Fitting a nanobody to an acidic, partly hydrophobic site

The chemical problem here is to cover a surface where carboxylates sit among tyrosines, aliphatic side chains and exposed backbone. Burying the hydrophobic parts pays only if the polar groups stripped of water find new partners. The target is a DUF7683 domain-containing protein from Sulfurospirillum halorespirans, and the binder is a nanobody. All structures and binding effects described here are predicted by a model, and none is an experimental result.

Target sequence: MNMIIYEIECYEKKSDKYVKSISLPNNGDKFYRNFLNIEDNNLPMYGIEITPEIQKKFKMELNIDIDINKYYCIFAELSQ

Starting nanobody: EVQLVESGGGLVQAGGSLRLSCVASGIKIRFVSMAWYRQPPGNERDWVATIWRERATYADSVKGRFTVSRDNAKNTLYLQMNSLEPEDTATYYCWDLSNQIWGQGTLVTVSS

Modelled complex:
């Protein structure tokens, strides 16, 4: 069974150490590709750093707070 | 502010090799997906390769000949191009998927 997990991975800025993950709704690849503005289907939609523009989208559309000032925050799609 | 600076392009004979570099600032490339694109003269930009962590993916036309890699300490993305063909002639760009930022490009010309 191929289960897709969407999350934001947070890393400490000075040490680059993993701190935590923020779980995201299972809204599917089409939703997140459009949400992240990744139009070229050859490109992955993982390993995407959360920019201020994308941070605002997460707050406005999903009510999810992502602290990009404190952490390097990376969108990841994981397959189980 | 993210900036990407490509270098290493030049004139090379078919069958030859080049290594392109892309020095990044304003982003830590170890955390993010980075890509190489190329634009042949008079054509649109075409995807070449993408790298994230230990995963690299390639366009069919370059598989087995090109290798994307990075040096996290130098914050630099590389494209090793071997067995070059005249059809590889293009301006090569690195691209930051997260910020949707292009470098200025570096021209590769492959002569027969």
């Amino acid at each position: 069974m191929n289960m897709i997990i969407y999350e934001i991975e947070c890393y400490e800025k000075k040490s680059d150490k993993y701190v935590k993950s923020i779980s995201l709704p299972n809204n599917g690849d089409k939703f997140y590709r459009n949400f992240l503005n990744i139009e070229d289907n050859n490109l992955p939609m993982y390993g995407i750093e959360i920019t201020p523009e994308i941070q605002k989208k997460f707050k406005m559309e999903l009510n999810i707070d992502i602290d990009i000032n404190k952490y390097y925050c990376i969108f990841a799609e994981l397959s189980q | 502010e993210v900036q990407l600076v490509e270098s290493g392009g030049g004139l090379v004979q078919a069958g030859g090799s080049l290594r392109l570099s892309c020095v990044a600032s304003g982003i830590k490339i170890r955390f993010v997906s980075m890509a190489w694109y190329r634009q042949p003269p008079g054509n649109e930009r075409d995807w070449v390769a993408t790298i994230w962590r230990e995963r690299a993916t390639y366009a069919d036309s370059v598989k087995g000949r090109f290798t994307v890699s990075r040096d996290n300490a130098k914050n630099t993305l590389y494209l090793q191009m071997n067995s070059l063909e005249p059809e590889d002639t293009a301006t090569y760009y690195c691209w930051d998927l997260s910020n949707q930022i292009w470098g200025q490009g570096t021209l590769v010309t492959v002569s027969s």

Numbering is sequential along each chain and follows no antibody scheme. Every mutation is in the binder, and each variant is built on and compared with the incumbent, the best design so far.

We begin with Trp52Asn + Ser98Val. In CDR2, Trp52 packs against target Tyr46 and Gly47, while in CDR3, Ser98 lies against target Ile48 and Glu49 and hydrogen-bonds to the Glu49 backbone. The pair is predicted to be very harmful. The model cannot place the variant confidently, so there are no new contacts to read. Losing either the broad ring or the hydroxyl could be responsible.

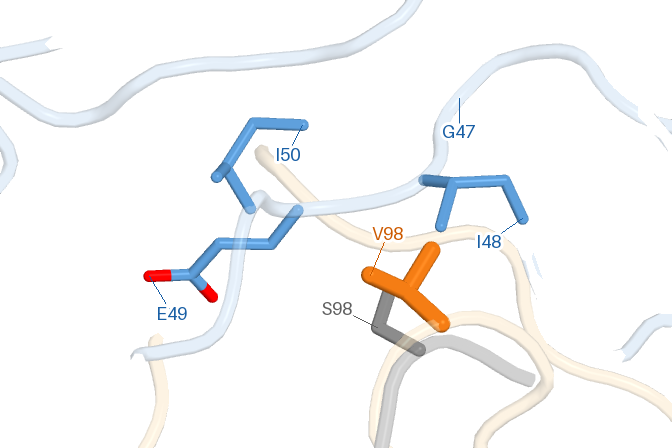
Ser98Val, overlaid on the earlier pose, near target Ile48 and Glu49, with the old side chain gray, the new one orange and target residues blue. The close-ups each come from a single predicted structure, whose polar contacts are dashed; a bond that most other predictions lack is treated as absent in the text.

Next comes Phe31Tyr + Ser33Gly + Arg53Gln + Ser98Gly. In CDR1, Phe31 rests on target Tyr11, Asp16, Tyr72 and Ile74, and Ser33 hydrogen-bonds to the backbone of target Tyr46 and Gly47. Arg53 pairs with target Glu9 and bonds to Tyr11, and Ser98 holds the target's Glu49 backbone. This variant is far less likely to bind, by the model. No reliable pose emerges. The glycines may loosen the grip on the target backbone, but no mutation can be singled out.

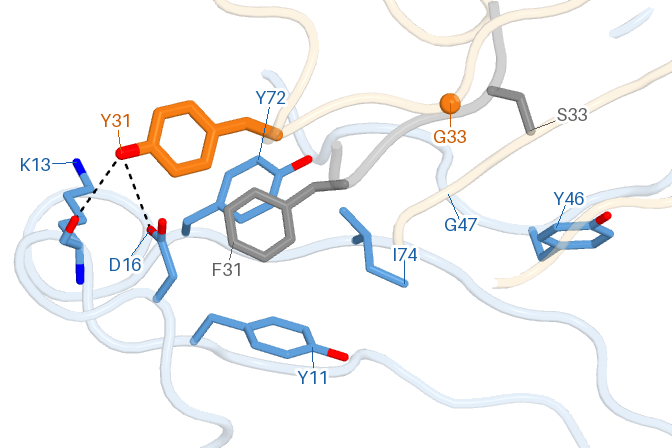
Phe31Tyr and Ser33Gly with target Tyr11, Asp16, Tyr46, Gly47 and Tyr72.

Lys28Tyr + Arg55Glu replaces two basic residues. Lys28 forms a salt bridge with target Asp16, bonds to the Lys13 backbone and touches Tyr72, while Arg55 leans on target Tyr46. The change is computed to be unfavorable. Tyr28 keeps only the packing on target Tyr72, and Glu55 has no lasting contact. Making the binder more negative probably suits this acidic surface poorly.

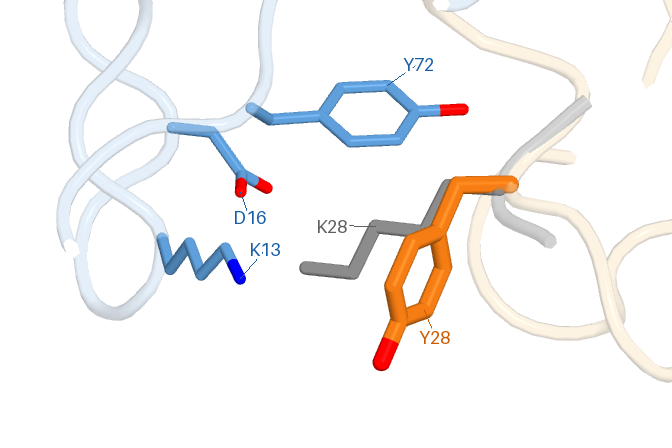
Lys28Tyr beside target Lys13, Asp16 and Tyr72.

In Ile29Leu + Glu54Asp + Thr57Asp + Asn99Arg, the first three positions have no stable contact, and Asn99 only grazes target Thr51. The set is predicted to boost binding and becomes the incumbent. Arg99 forms a salt bridge with target Glu49 and packs against Thr51, while Asp57 brushes target Tyr46. The new ion pair is the likeliest explanation, though it is not tested alone.

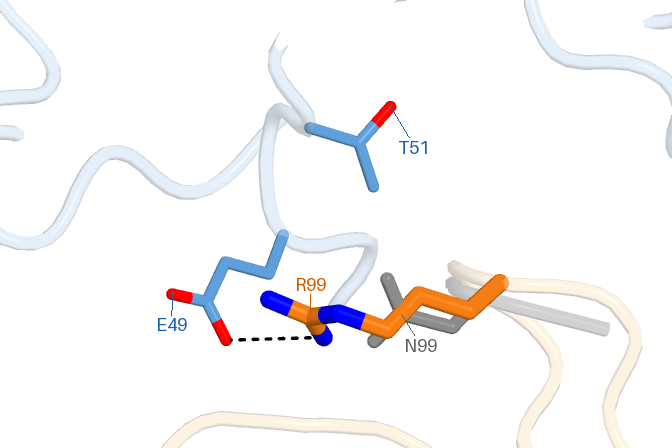
Asn99Arg with target Glu49 and Thr51.

Lys28Gly + Arg55Tyr alters the lysine that meets target Asp16 and Tyr72 and the arginine lying on target Tyr46. It is predicted to diminish binding sharply. Neither replacement holds a contact, and binder Arg53 also loses its salt bridge to target Glu9. Shedding positive charge may again be the cost, perhaps compounded by a floppier CDR1.

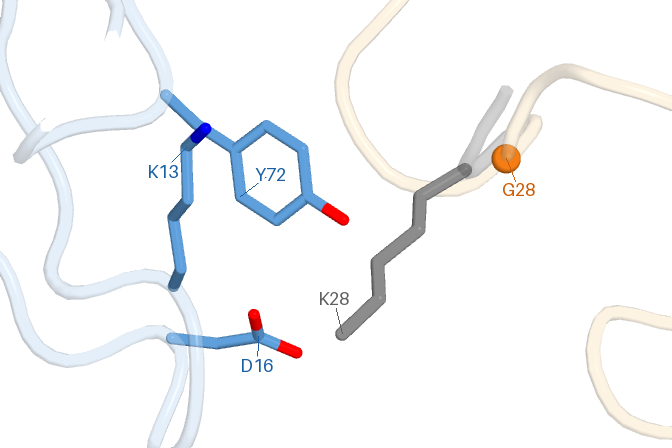
Lys28Gly near target Lys13, Asp16 and Tyr72.

Arg53Gln + Leu97Ala changes the arginine that engages target Glu9 and Tyr11 and the leucine nestled against target Leu43, Pro44 and Ile48. The model rates this variant less likely to bind. Both shorter side chains only skim their partners. Binder Trp47, Thr50 and Trp52 gain some packing while Tyr37 and Arg99 lose some. Alanine probably leaves the hydrophobic patch underfilled, though the lost salt bridge may matter too.

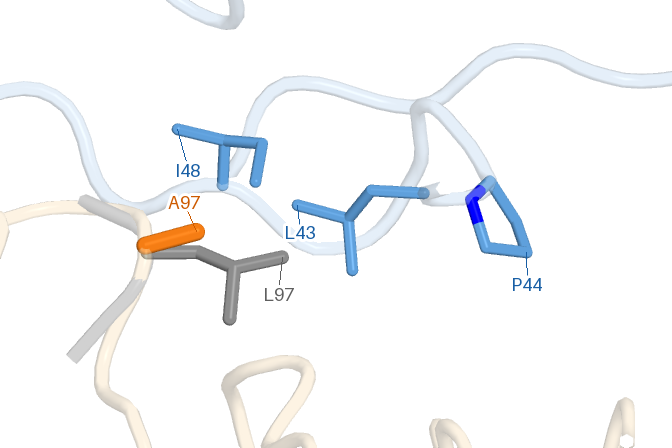
Leu97Ala facing target Leu43, Pro44 and Ile48.

Phe31Arg + Met34Ile exchanges the ring packed on target Tyr11, Asp16, Tyr72 and Ile74, along with a methionine that makes no steady contact. This is computed to be favorable, and both mutations are carried forward. Arg31 pairs with target Asp16, bonds to the Lys13 backbone and packs on Tyr72, while binder Lys28 gives up its contacts there. Arginine seems suited to this spot, offering a charge for the carboxylate and a long stem for the ring. Ile34 stays off the interface but could help indirectly.

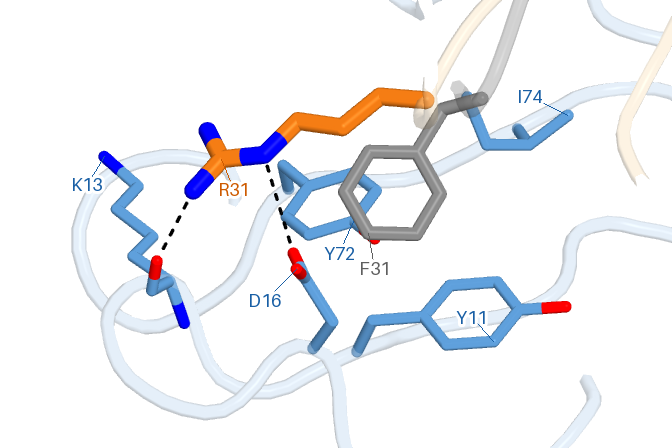
Phe31Arg among target Tyr11, Lys13, Asp16, Tyr72 and Ile74.

Arg31Gly + Ser33Gly + Trp52Tyr + Arg99Gly involves the arginines paired with target Asp16 and Glu49, the serine on target Tyr46 and Gly47, and the tryptophan that now also reaches target Ile74 and Ala76. The combination is predicted to be severely harmful. Its placement on the target is uncertain. With so many anchors changed together, we cannot tell whether tyrosine could stand in for tryptophan.

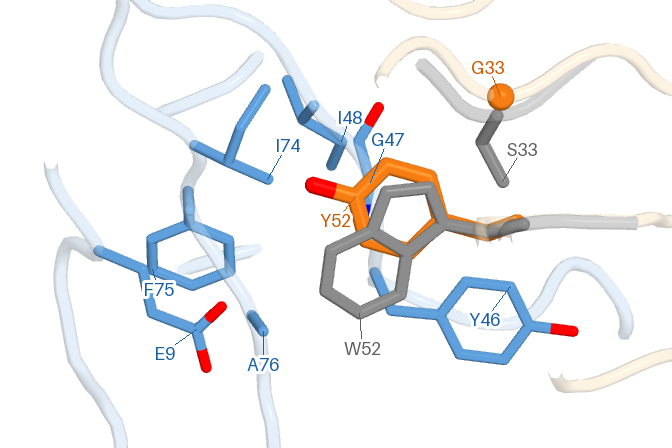
Trp52Tyr and Ser33Gly, overlaid on the earlier pose, near target Tyr46, Gly47, Ile74 and Ala76.

Arg53Leu is tested alone, on an incumbent in which Arg53 merely grazes target Tyr11. It is predicted to be harmless, with no clear gain, so arginine stays. Leucine makes the same glancing contact, suggesting that this position contributes little in the current pose.

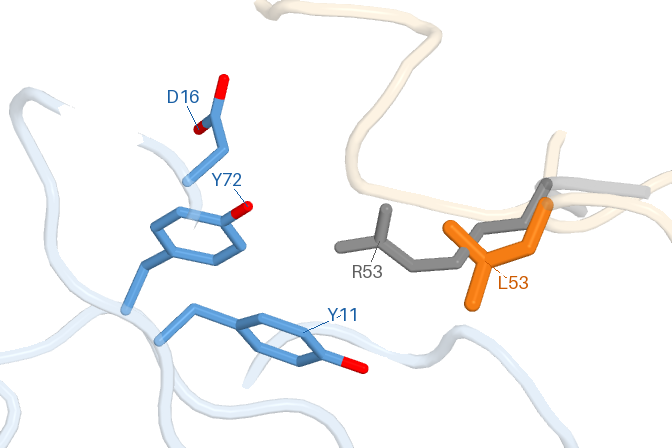
Arg53Leu near target Tyr11, Asp16 and Tyr72.

Then comes Arg31Lys + Ser33Ala + Ala35Gly + Thr50Asp. Arg31 engages target Lys13, Asp16 and Tyr72, and Ser33 bonds to target Tyr46 and Gly47. Ala35 lightly touches target Leu43, and Thr50 packs against target Pro44 and Tyr46. The result is computed to be strongly unfavorable. The model settles on no dependable pose. Lysine keeps the charge, but alanine lacks the hydroxyl, and Asp50 would put a carboxylate against a largely nonpolar surface; either could be costly.

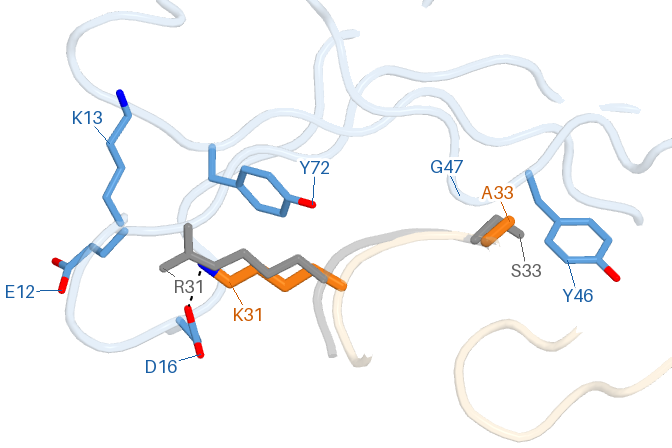
Arg31Lys and Ser33Ala with target Lys13, Asp16, Tyr46, Gly47 and Tyr72.

Arg30Asn + Arg53Phe replaces another salt-bridge partner of target Asp16 and the arginine skimming target Tyr11. The pair is predicted to diminish binding. Asn30 hydrogen-bonds to target Asp16 and Phe53 packs on target Tyr11, both reasonable contacts, so the cause is not obvious. Losing two positive charges at once is one possibility.

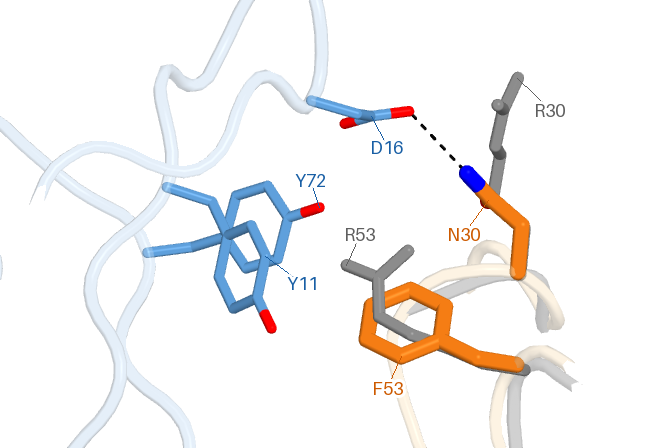
Arg30Asn and Arg53Phe with target Tyr11, Asp16 and Tyr72.

Arg53His + Ser98Arg revisits that light contact with target Tyr11 and changes the serine bonded to the target's Glu49 backbone. By the model, this variant is much less likely to bind. His53 brushes target Tyr11 and Tyr72. Arg98 packs on target Glu49 and Thr51 without a salt bridge or the backbone bond, and binder Ser33 loses its hold on target Tyr46 and Gly47. The bulk at position 98 may push the binder off that stretch, so added positive charge is no general remedy.

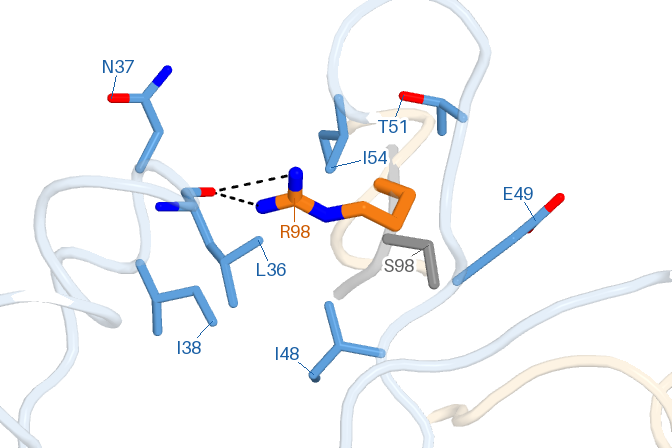
Ser98Arg near target Ile48, Glu49 and Thr51.

Arg30Ser, on its own, replaces the side chain that lies against target Asp16 and forms a salt bridge with it. The mutation is computed to be neutral and is not kept. Ser30 makes no persistent contact, so this bridge appears dispensable, perhaps because binder Arg31 already serves the same carboxylate.

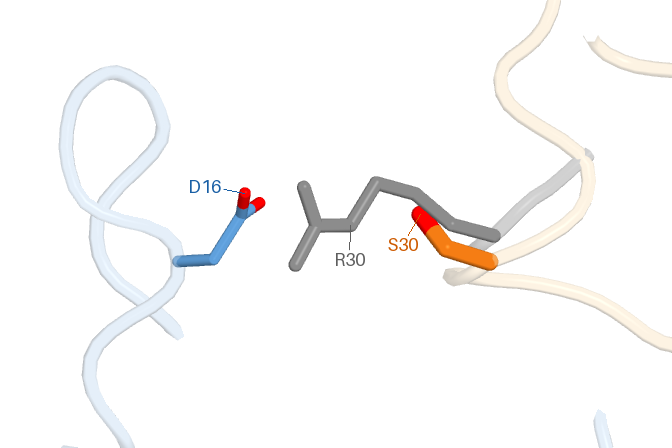
Arg30Ser beside target Asp16.

Arg30Trp + Ser33Ile + Arg53Gln + Leu97Met changes the residues facing target Asp16, Tyr46 and Gly47, and Tyr11, plus the leucine on target Ile38, Leu43 and Ile48. It is predicted to diminish binding greatly. Trp30 bonds to target Asp16, Gln53 loses touch, and Met97 keeps leucine's partners. Ile33 packs more widely and retains the main-chain bond to target Gly47, but loses the bond to the Tyr46 backbone. Binder Tyr37, Trp47 and Thr50 all lose packing, suggesting that isoleucine wedges the surfaces apart.

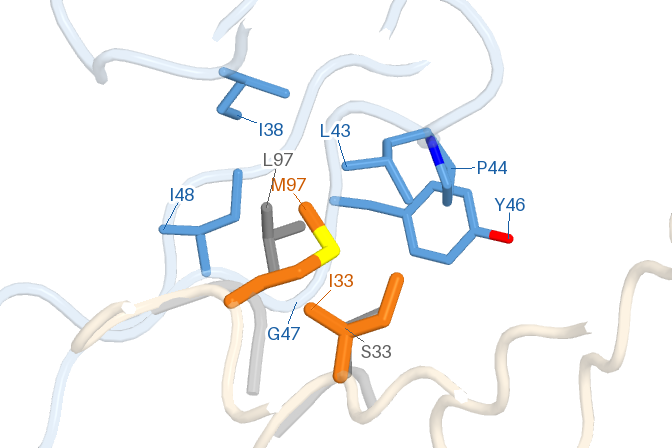
Ser33Ile and Leu97Met with target Ile38, Leu43, Pro44, Tyr46, Gly47 and Ile48.

Leu97Gln puts an amide in place of the leucine packed against target Ile38, Leu43 and Ile48. This single mutation is predicted to be helpful and joins the incumbent. Gln97 still packs on target Ile38 and Leu43 and adds hydrogen bonds to the backbone of target Leu36 and Asn37. Glutamine is apparently long enough to cover the hydrophobic patch while its tip satisfies polar groups at the rim.

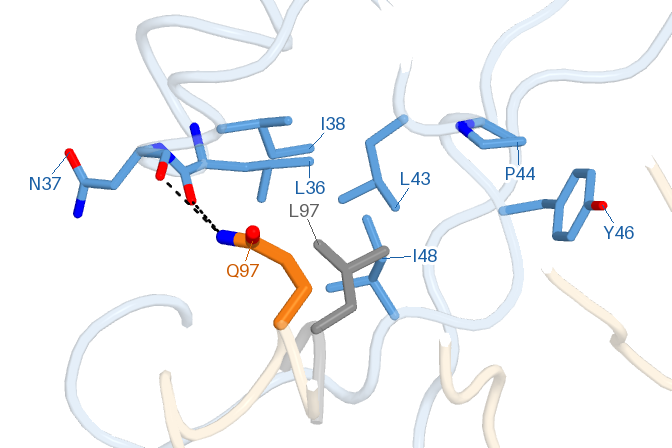
Leu97Gln with target Leu36, Asn37, Ile38, Leu43 and Ile48.

Arg31Phe + Arg53Gly + Ala56Lys + Gln97Leu includes two reversions. Arg31 holds target Lys13, Asp16 and Tyr72, and Gln97 the target's Leu36 and Asn37 backbone. Arg53 now bonds to target Tyr11, and Ala56 grazes target Tyr46. The set is computed to be highly unfavorable. Phe31 and Leu97 resume hydrophobic packing, Gly53 touches nothing steadily, and Lys56 remains marginal. Binder Lys28 returns to target Asp16, but this seemingly cannot offset the polar contacts lost.

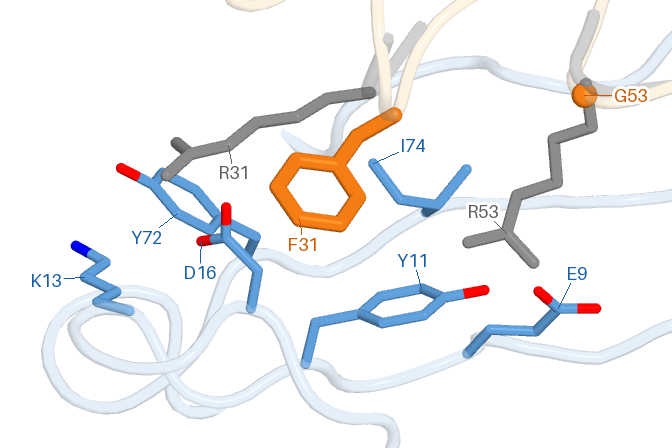
Arg31Phe and Arg53Gly near target Tyr11, Lys13, Asp16, Tyr72 and Ile74.

Val32His + Ser33Gln + Ile51Phe + Asp57Trp enlarges four side chains. Val32 packs on target Glu49, Ser33 bonds to target Tyr46 and Gly47, Ile51 skims target Tyr46, and Asp57 now hydrogen-bonds to that tyrosine. The model finds the variant far less likely to bind. His32 only brushes target Tyr72, Phe51 makes no firm contact, and Trp57 lies on target Pro44 and Tyr46. Gln33 bonds to the target's Pro44 and Tyr46 backbone but loses Gly47, and binder Tyr37 and Thr50 lose packing. Crowding probably disturbs the close fit.

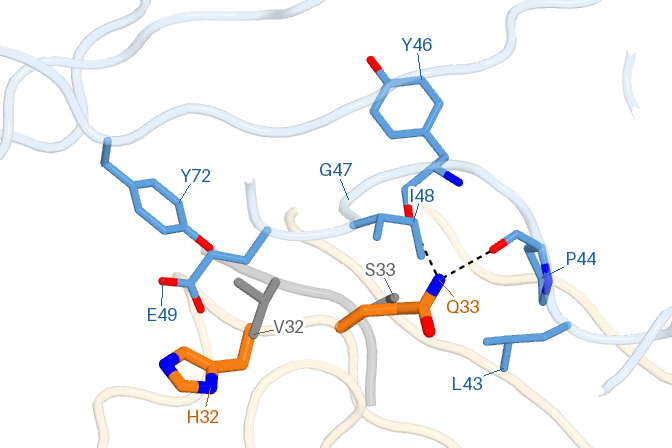
Ser33Gln and Val32His with target Pro44, Tyr46, Gly47, Glu49 and Tyr72.

The best design overall carries Ile29Leu + Phe31Arg + Met34Ile + Glu54Asp + Thr57Asp + Leu97Gln + Asn99Arg. By the model, it is far more likely to bind than the starting nanobody, and its interface is predicted with confidence.

Final nanobody: EVQLVESGGGLVQAGGSLRLSCVASGIKLRRVSIAWYRQPPGNERDWVATIWRDRADYADSVKGRFTVSRDNAKNTLYLQMNSLEPEDTATYYCWDQSRQIWGQGTLVTVSS

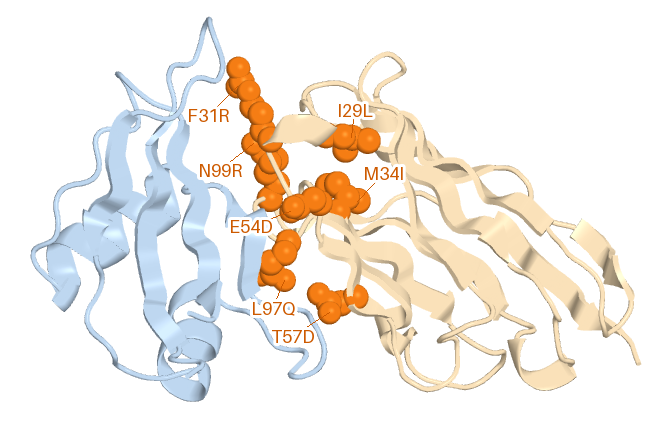
The final complex, with the target pale blue, the binder pale orange and side chains that differ from the start as orange spheres.

The predictions favor a binder that lies close along the target from Tyr46 to Glu49, with small hydroxyl side chains at binder positions 33 and 98 and a broad aromatic at 52. Every variant altering Ser33, Ser98 or Trp52 is predicted to be very harmful, although none of these is changed alone. Around that center, the model prefers arginines at 31 and 99 for target Asp16 and Glu49, and glutamine at 97 to combine packing with backbone hydrogen bonds, the only gain isolated by a single mutation. Binder Tyr37, Trp47 and Thr50 cover the target loop from Asp40 to Pro44, and Asp57 bonds to target Tyr46.

Binder positions 30 and 53 each tolerate a single tested substitution, so not every charge is essential. The predictions argue against removing several positive charges together, placing bulk or glycine at 33 or 98, and trading well-placed polar contacts for hydrophobic packing alone.